Engineer: The target is a VRR-NUC domain protein: MNLAKIPADIPVFGDVNFRGKCPLETPEQISFLTLLRREFPDLAEIAVHIRNEGKRSKRQGAQQKAEGMNTGASDIVIPCEPPILIELKRRDHTLSSTSNEQLKYLINAQKLGAFACYALGAVGAMEAVRVWHTTKTAR

The starting design is a 71-residue minibinder: RLSFFANLSDDQVEAIAKAFIRAARLGMSISPSVAAQVLSNPRSRRRFRRAMEREGAGDLFDRLERLARSR

Predicted structure:
Amino acid sequence: MNLAKIPADIPVFGDVNFRGKCPLETPEQISFLTLLRREFPDLAEIAVHIRNEGKRSKRQGAQQKAEGMNTGASDIVIPCEPPILIELKRRDHTLSSTSNEQLKYLINAQKLGAFACYALGAVGAMEAVRVWHTTKTAR
Amino acid sequence: RLSFFANLSDDQVEAIAKAFIRAARLGMSISPSVAAQVLSNPRSRRRFRRAMEREGAGDLFDRLERLARSR
């Protein structure tokens, strides 16, 4: 993922220096939701995984063949106040990509008051939620 | 143009509607900006209304519409 194109006010949670084999985004999303349920059960009850449905929202039976598109960003939305929007990426960010569309989405969400970020792996996503929780209580 | 929720499937609409219902039941504040985004498209608005009415939460849908306007 090209970190240089991400504005400084869009946080990237996780270890940006990690390199190596790591899970794909979907297993990381599952791990995140498990960790979230343990630490913030109320947030986990309302967390929603949103995949851009445009053309392949239901890949249930159809195992994918144009691979690059099937790792598409998983959007995690928690409609709390302020809302949490997480673009979950692989732990090694060099194995993931971010589109201008994803970036614009996060920038626009932040302008509307959301806690909008990238997260590297489930651990990065949990860091994001912990920061949100601390910042929310200090408001 | 500004949308958190472009091109949602029926399953995703239902999942989001259920998340709003759960948030209300837990007494959690529902984000006006998420409500505004969900309801920004007339087709999405109609789909969310139906999903919420199916769950007996029509009153919550009316409240979300009001929150969406308050921005």
């Amino acid at each position: 993922m090209n970190l240089a194109k991400i504005p400084a006010d869009i946080p990237v949670f996780g270890d940006v220096n990690f390199r190596g084999k790591c899970p794909l985004e979907t297993p990381e999303q599952i791990s995140f939701l498990t960790l979230l349920r343990r630490e913030f059960p109320d947030l986990a009850e309302i967390a929603v995984h949103i995949r851009n449905e445009g053309k392949r929202s239901k890949r249930q039976g159809a195992q994918q063949k144009a691979e690059g598109m099937n790792t598409g960003a998983s959007d995690i939305v928690i409609p709390c106040e302020p809302p949490i929007l997480i673009e979950l990426k692989r732990r090694d960010h060099t194995l993931s990509s971010t589109s201008n569309e994803q970036l614009k989405y996060l920038i626009n969400a932040q302008k509307l008051g959301a806690f909008a970020c990238y997260a590297l792996g489930a651990v990065g996503a949990m860091e994001a939620v912990r920061v949100w929780h601390t910042t929310k209580t200090a408001r | 143009r500004l949308s958190f929720f472009a091109n949602l499937s029926d399953d995703q609409v239902e999942a989001i509607a259920k998340a709003f219902i759960r948030a209300a039941r837990l007494g959690m504040s529902i984000s006006p900006s998420v409500a505004a985004q969900v309801l920004s498209n007339p087709r999405s608005r109609r789909r969310f209304r139906r999903a919420m009415e199916r769950e007996g939460a029509g009153d919550l849908f009316d409240r979300l519409e009001r929150l969406a306007r308050s921005r």

How does it sit?

Analyst: All structures and binding outcomes here are computed, not measured. The binder's opening loop lays Leu2 and Phe4 against the target helix bearing Tyr105 and Leu112, with Phe5 and Leu8 on target Ile50. Its first helix runs along the target from Arg51 to Asp42. The next loop and second helix meet target Pro79 and Pro83.

Engineer: That is our first reference. Mutated positions are always the binder's, and the partners they touch are the target's. Take asparagine 7 to serine, alanine 23 to leucine and serine 31 to arginine. Asn7 grazes Asn52 and Glu53, Ala23 rests on Ile46, and Ser31 touches Pro83 and shares a backbone hydrogen bond with Pro79. How does this mutant rank?

Analyst: Far below the reference in predicted binding. No reliable pose emerges. Larger side chains may crowd positions 23 and 31, but no single mutation can be blamed.

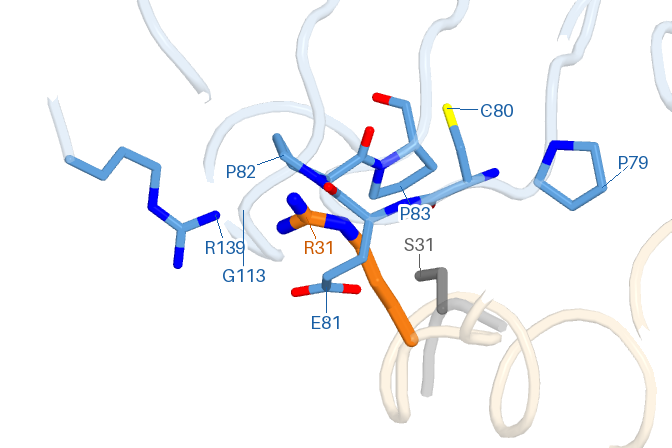
Serine 31 to arginine, overlaid on the reference pose near target Pro79 and Pro83, with the old side chain gray, the new orange and target residues blue. Dashes in these pictures mark polar contacts in a single prediction; the text follows the consensus of the predictions, so the two can differ.

Engineer: Suppose we change methionine 28 to isoleucine and serine 29 to arginine. In that loop, Met28 lies against Asp42 and Ile46, while Ser29 skims Pro79, Cys80 and Glu81. An upgrade?

Analyst: Yes, a large predicted upgrade, and the new reference. Both keep the same partners, so contacts alone don't explain it. Branched isoleucine might steady the loop, and arginine might complement the negative charge of target Glu81.

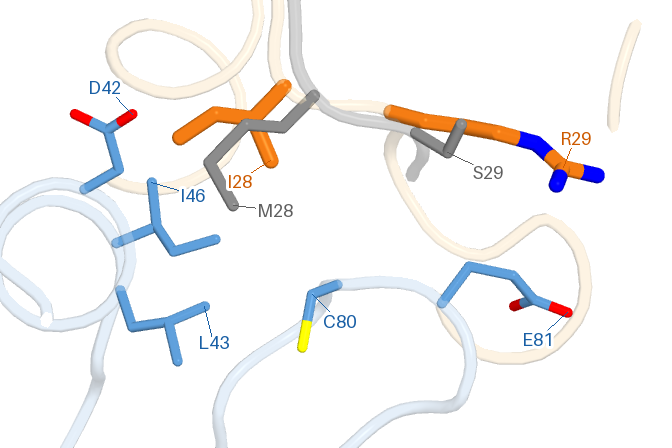
Methionine 28 to isoleucine and serine 29 to arginine, beside target Asp42, Ile46 and Glu81.

Engineer: Up, down or flat after glutamine 37 to tyrosine and aspartate 62 to arginine? Gln37, in the second helix, brushes Leu112; Asp62, in the fourth, has no lasting partner.

Analyst: Down, as modelled. Tyr37 settles against Leu112 and Arg62 stays off the interface, so the added contact leaves the decline unexplained.

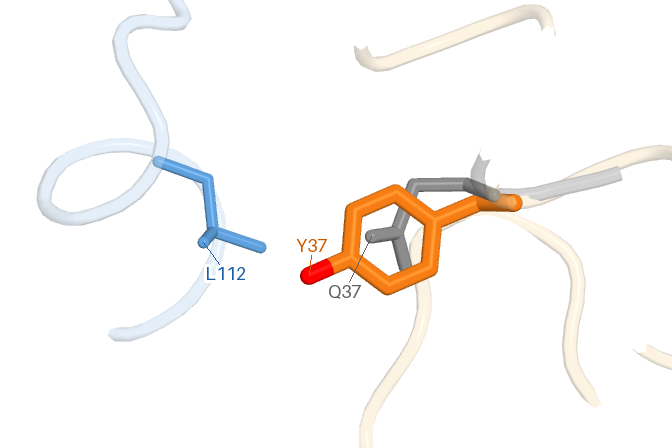
Glutamine 37 to tyrosine, beside target Leu112.

Engineer: Where does phenylalanine 4 to tryptophan with isoleucine 28 to glutamate rank? Phe4 nestles among Leu85, Tyr105, Ala109 and Leu112; Ile28 meets Asp42 and Ile46.

Analyst: Far below the reference, by prediction, with no dependable placement. Glutamate may be repelled by target Asp42, and tryptophan may be too bulky for its pocket.

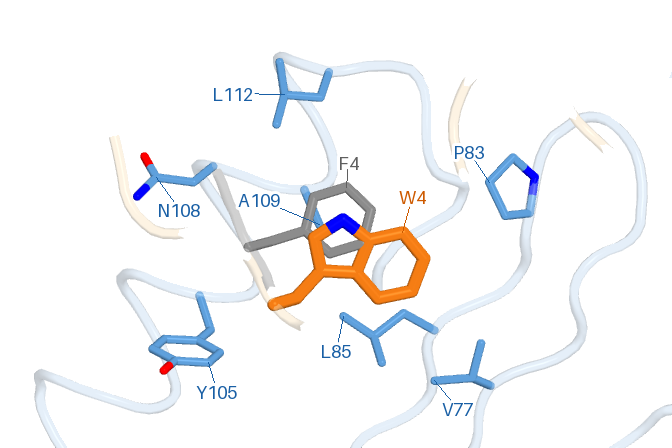
Phenylalanine 4 to tryptophan, among target Leu85, Tyr105, Ala109 and Leu112.

Engineer: Would valine 34 to isoleucine with arginine 47 to glutamine be an upgrade? Val34, in the second helix, sits on Pro79 and Pro83; Arg47, in the third, makes no regular contact.

Analyst: Yes, a computed upgrade, and both carry forward. Ile34 touches the same prolines, and Gln47 gains no partner. Isoleucine may fill the space better, though either mutation could be responsible.

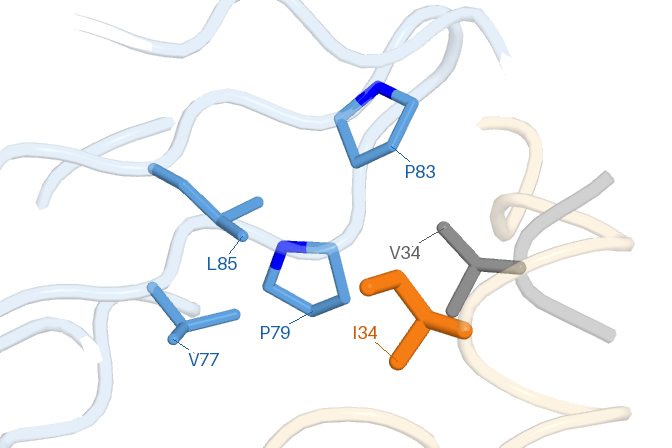
Valine 34 to isoleucine, beside target Pro79 and Pro83.

Engineer: Which way does binding go with phenylalanine 4 to tryptophan and glutamine 37 to leucine? Phe4 occupies its hydrophobic pocket, and Gln37 just reaches Leu112.

Analyst: Sharply down in the prediction. Leu37 leans on Leu112, but Trp4 trades Ala109 and Leu112 for Val77, which binder Phe5 loses. The larger ring seems to displace its neighbor.

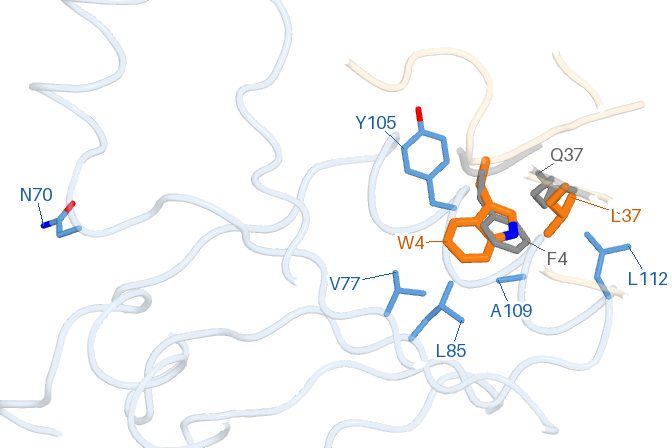
Phenylalanine 4 to tryptophan and glutamine 37 to leucine, with target Val77, Tyr105 and Leu112.

Engineer: How about isoleucine 16 to serine and arginine 29 to methionine? Ile16, in the first helix, covers Ile50, and Arg29 now lies against Glu81.

Analyst: Predicted far below the reference. Ser16 only grazes Val48, Met29 skims Pro79 through Glu81, and binder Leu2 and Phe4 lose Leu112. Giving up both a hydrophobic contact and a favorable charge is a plausible cause.

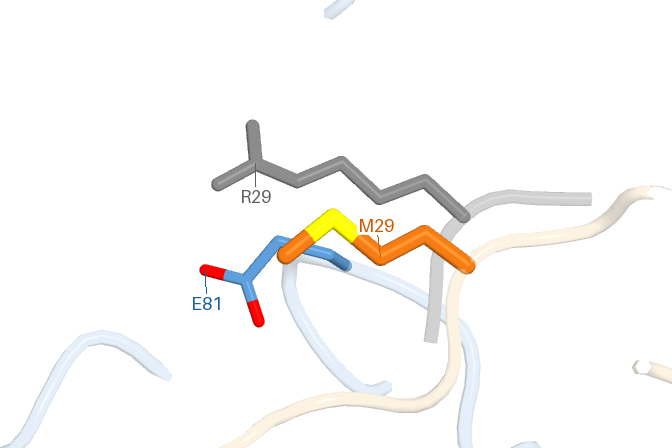
Arginine 29 to methionine, beside target Glu81.

Engineer: Is serine 33 to leucine alone an upgrade? Ser33, in the second helix, hardly reaches Leu112.

Analyst: Yes, a predicted upgrade, and it becomes the reference. Leu33 contacts Pro83, Leu112 and Ala114, while binder Phe4 adds Asn108. Leucine probably covers a nonpolar patch that serine leaves open.

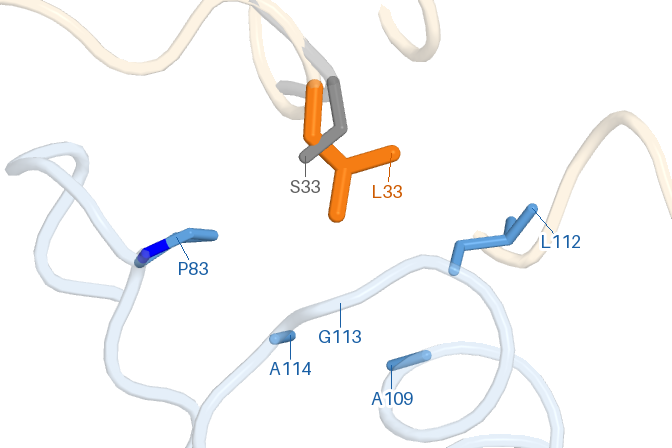
Serine 33 to leucine, among target Pro83, Leu112 and Ala114.

Engineer: Up, down or flat for glutamine 12 to glutamate with alanine 19 to phenylalanine? In the first helix, Gln12 touches Ile50 and hydrogen-bonds to Arg51's backbone, while Ala19 faces Ile46.

Analyst: Far down, as computed, and the pose is uncertain. Glutamate cannot donate a hydrogen bond as glutamine can, and a ring may not fit where alanine does.

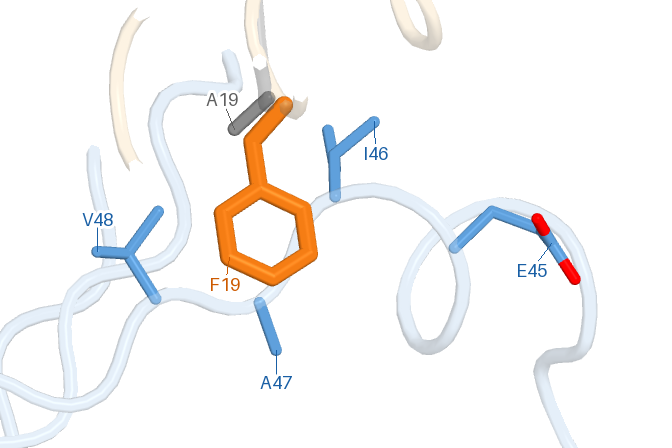
Alanine 19 to phenylalanine, near target Glu45, Ile46 and Val48.

Engineer: How does arginine 22 to lysine rank? In this reference, Arg22 only brushes Glu45 and Ile46 from the first helix.

Analyst: About level in predicted binding, so the reference stays. Lys22 touches the same pair lightly, and binder Leu2 picks up Lys111. One long, positive side chain apparently substitutes for another.

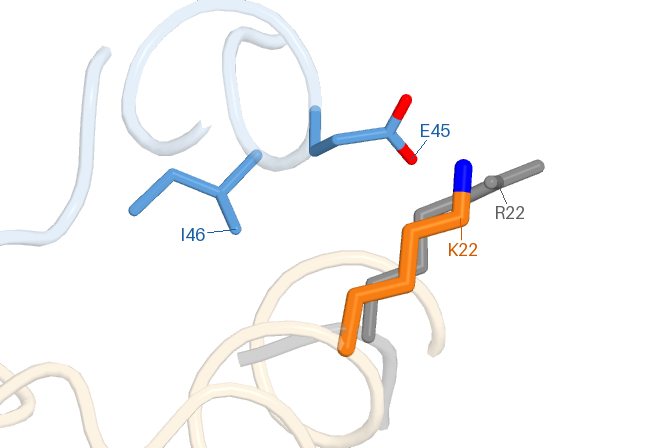
Arginine 22 to lysine, beside target Glu45 and Ile46.

Engineer: Suppose we change arginine 29 to leucine and isoleucine 34 to leucine. Arg29 meets Glu81, and Ile34 meets Pro79 and Pro83. An upgrade?

Analyst: No, a large predicted downgrade, without a trustworthy pose. The lost charge could matter, as could leucine's different branching against the prolines.

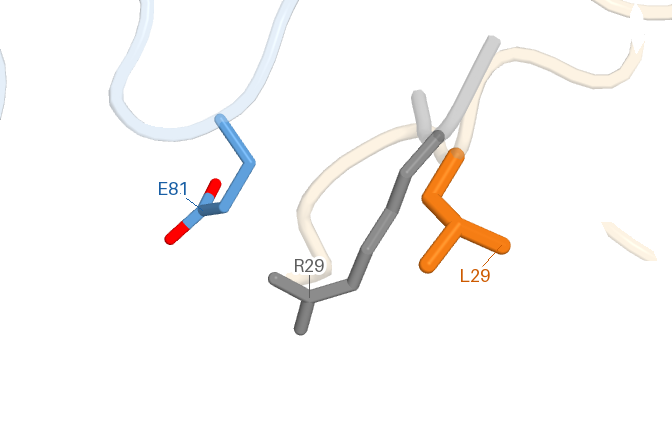
Arginine 29 to leucine, overlaid on the reference pose beside target Glu81.

Engineer: Which direction for phenylalanine 4 to glutamine with alanine 19 to tyrosine? Phe4 fills the pocket between Leu85 and the Tyr105 helix; Ala19 rests on Ile46.

Analyst: Steeply down, as modelled. Gln4 keeps only Tyr105 of those partners and hydrogen-bonds to Asp75, while Tyr19 spreads over Glu45 through Val48. Binder Leu2 gains Tyr105 and Ala109, but binder Phe5 loses Tyr105 and binder Leu33 loses Ala114. Tyrosine's bulk may shift how the binder sits.

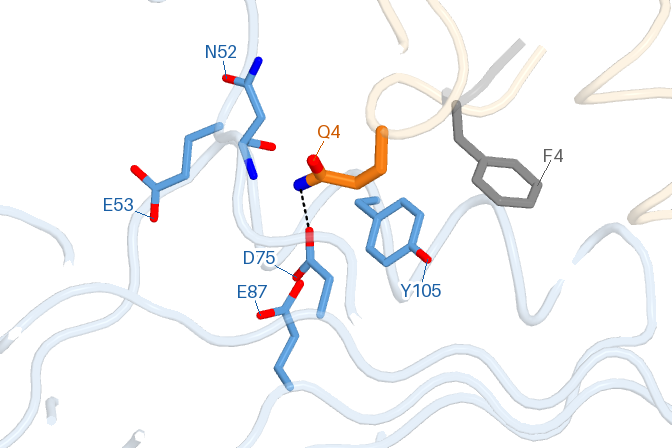
Phenylalanine 4 to glutamine near target Asp75 and Tyr105, with the old binder overlaid on the new pose.

Engineer: Where would you rank alanine 6 to arginine, alanine 19 to glutamate and leucine 33 to histidine? Ala6 grazes Glu53, Ala19 meets Ile46, and Leu33 covers Pro83, Leu112 and Ala114.

Analyst: Far below the reference in the prediction, with no settled placement. Glutamate may suit neither the target's nonpolar Ile46 nor its acidic Glu45, though the other mutations may contribute.

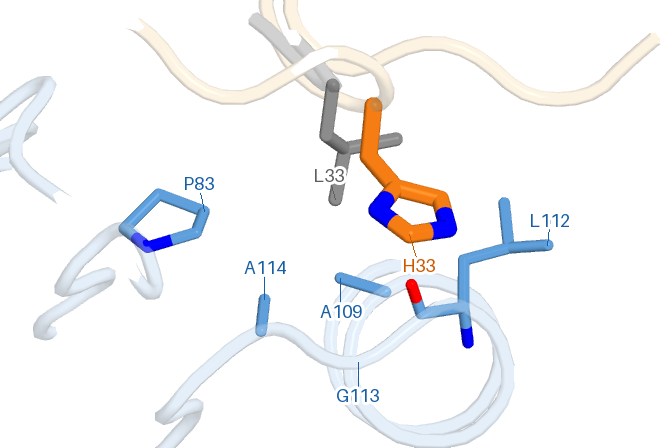
Leucine 33 to histidine, among target Pro83, Leu112 and Ala114.

Engineer: Would phenylalanine 5 to methionine be an upgrade? Phe5 reaches Ile50, Val77 and Tyr105 from the opening loop.

Analyst: No, the prediction is more of a wash, and the reference stands. Met5 retains just a light touch on Ile50, which suggests the ring's contacts are dispensable.

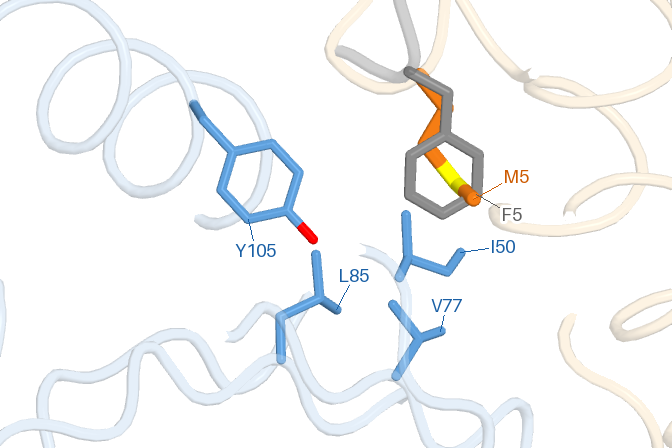
Phenylalanine 5 to methionine, near target Ile50, Val77 and Tyr105.

Engineer: Then phenylalanine 5 to leucine, with isoleucine 34 to valine? Phe5 has those same partners, and Ile34 sits on Pro79 and Pro83. Up, down or flat?

Analyst: Up, by prediction, making this the reference. Leu5 holds Ile50 and Val34 keeps both prolines. In the binder's opening loop, Leu2 gains Lys111, Ala6 gains Tyr105, and Ser3 forms a backbone hydrogen bond to Asn108, which Phe4 releases. The smaller leucine may let that loop reseat.

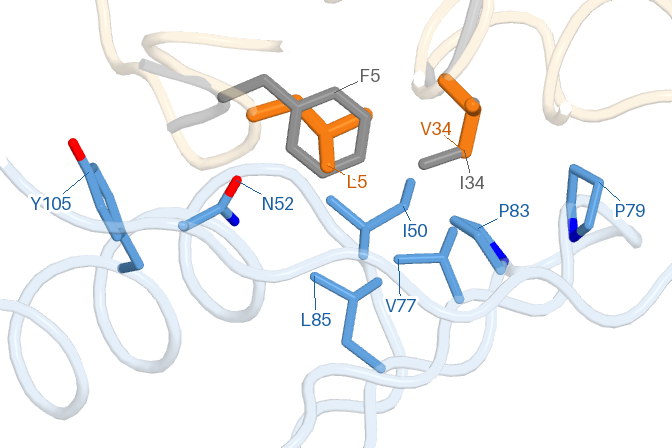
Phenylalanine 5 to leucine and isoleucine 34 to valine, with target Ile50, Pro79 and Pro83.

Engineer: How do serine 3 to threonine, arginine 22 to tyrosine and serine 31 to tyrosine rank together? The old residues hydrogen-bond to Asn108, Glu45 and Pro79, respectively.

Analyst: Far below the reference, as computed. Thr3 keeps its bond, but Tyr22 merely skims Glu45 and Ile46, and Tyr31 lies on Glu81 and Pro83 without the backbone bond to Pro79. Those lost hydrogen bonds may explain the drop.

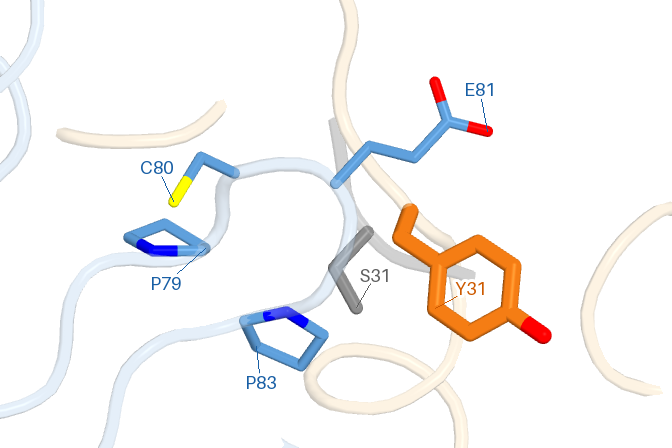
Serine 31 to tyrosine, beside target Pro79, Glu81 and Pro83.

Engineer: Consider leucine 8 to phenylalanine, arginine 22 to histidine and isoleucine 28 to leucine. Leu8 touches Ile50, Arg22 bonds to Glu45's backbone, and Ile28 meets Asp42 and Ile46. An upgrade?

Analyst: No, a large modelled downgrade. Leu28 keeps its partners, but Phe8 leaves Ile50, His22 lacks the hydrogen bond, and the opening loop sheds its recent gains. That loop may not accommodate the added ring.

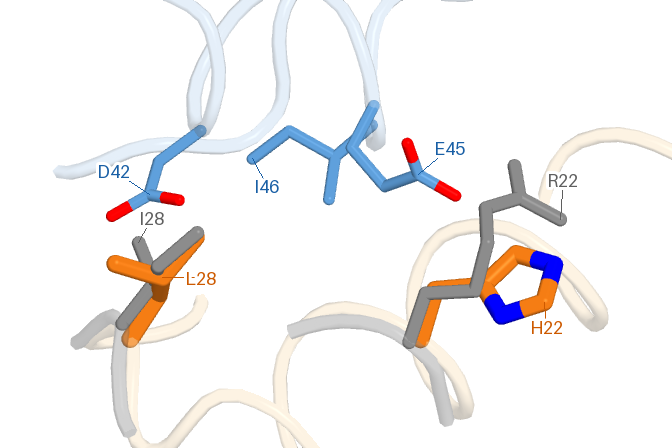
Isoleucine 28 to leucine and arginine 22 to histidine, with target Asp42, Glu45 and Ile46.

Engineer: Up, down or flat after phenylalanine 4 to glutamine and isoleucine 30 to valine? Phe4 contacts Leu85, Tyr105, Ala109 and Leu112; loop residue Ile30 grazes Pro79.

Analyst: Roughly flat in the prediction, so neither is kept. Gln4 holds only Tyr105, and Val30 skims Pro79 through Glu81. Binder Leu2 moves onto Tyr105 and Ala109, perhaps compensating. This hints that tyrosine at 19 is the larger problem in the earlier Gln4 mutant.

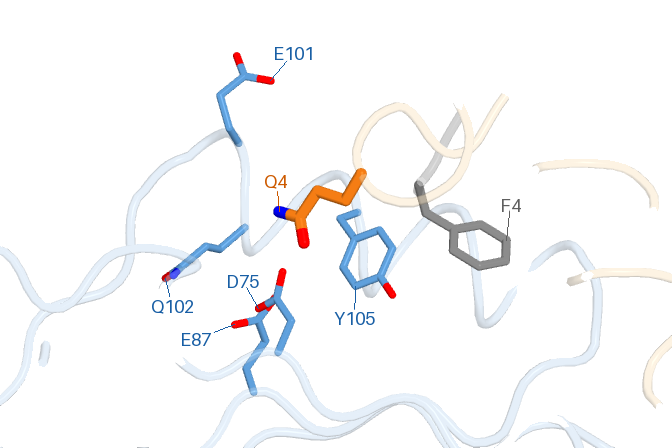
Phenylalanine 4 to glutamine near target Tyr105, with the old binder overlaid on the new pose.

Engineer: Where do arginine 1 to serine, leucine 33 to serine and phenylalanine 48 to methionine land? Leu33 covers Pro83, Leu112 and Ala114. Neither the terminal Arg1 nor Phe48, in the third helix, has a steady partner.

Analyst: Above the reference in predicted binding, and all are kept. Ser33 only brushes Pro83 and Leu112, while Ser1 and Met48 stay off the interface. Binder Phe4 gains Asn108 and binder Ile28 gains Cys80, but binder Gln12 loses its bond to Arg51. The contacts offer no clear explanation. Since leucine at 33 helps when introduced alone, the other mutations may act indirectly.

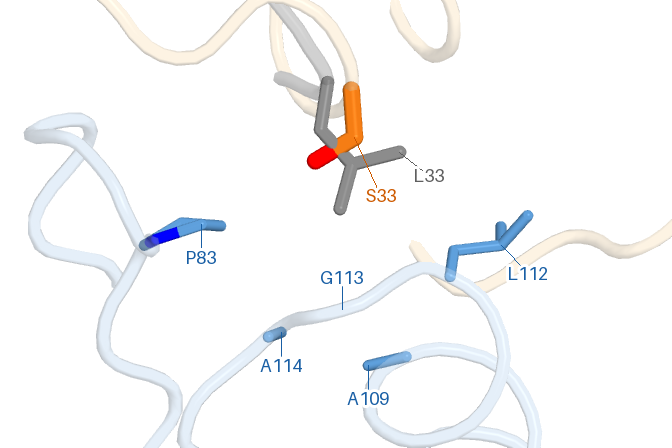
Leucine 33 to serine, near target Pro83, Leu112 and Ala114.

Engineer: Which design is best overall?

Analyst: That one, predicted to bind far better than the start, with a confidently modelled interface: SLSFLANLSDDQVEAIAKAFIRAARLGIRISPSVAAQVLSNPRSRRQMRRAMEREGAGDLFDRLERLARSR

It carries Ser1, Leu5, Ile28, Arg29, Gln47 and Met48; positions 33 and 34 are back to their starting residues.

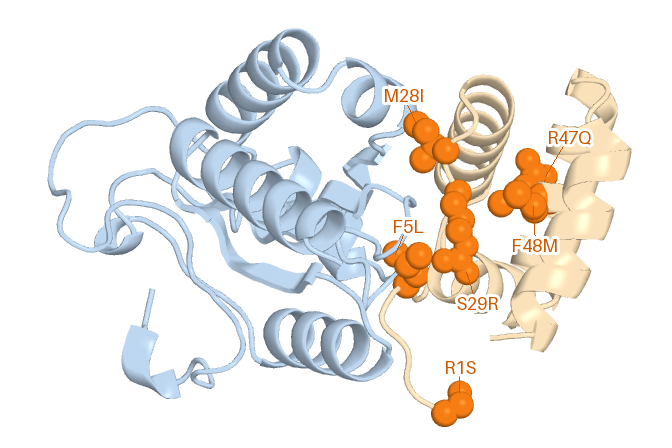
The final complex, with the target pale blue, the binder pale orange and side chains that differ from the start as orange spheres.

Engineer: What does this target want from a binder?

Analyst: The predictions favor binder Ile28 against target Asp42 and Ile46, together with a positive Arg29 beside target Glu81; that pair gives the largest step up. They also favor aliphatic side chains at binder positions 8 and 16 over target Ile50, and valine or isoleucine at 34 on the target prolines. Binder Ser31 preserves a backbone hydrogen bond to Pro79, and either arginine or lysine suits position 22 near target Glu45.

Binder Leu2 and Phe4 cover the target's Tyr105 helix, although glutamine can be tolerated at 4. Position 5 needs no ring, and leucine at 33 can help without being essential.

The predictions disfavor mutants with tryptophan at 4, bulky replacements for the small residues at 19, 23 and 31, or glutamate at 12, 19 or 28. Each of those comes with other mutations, so these cautions remain inferences.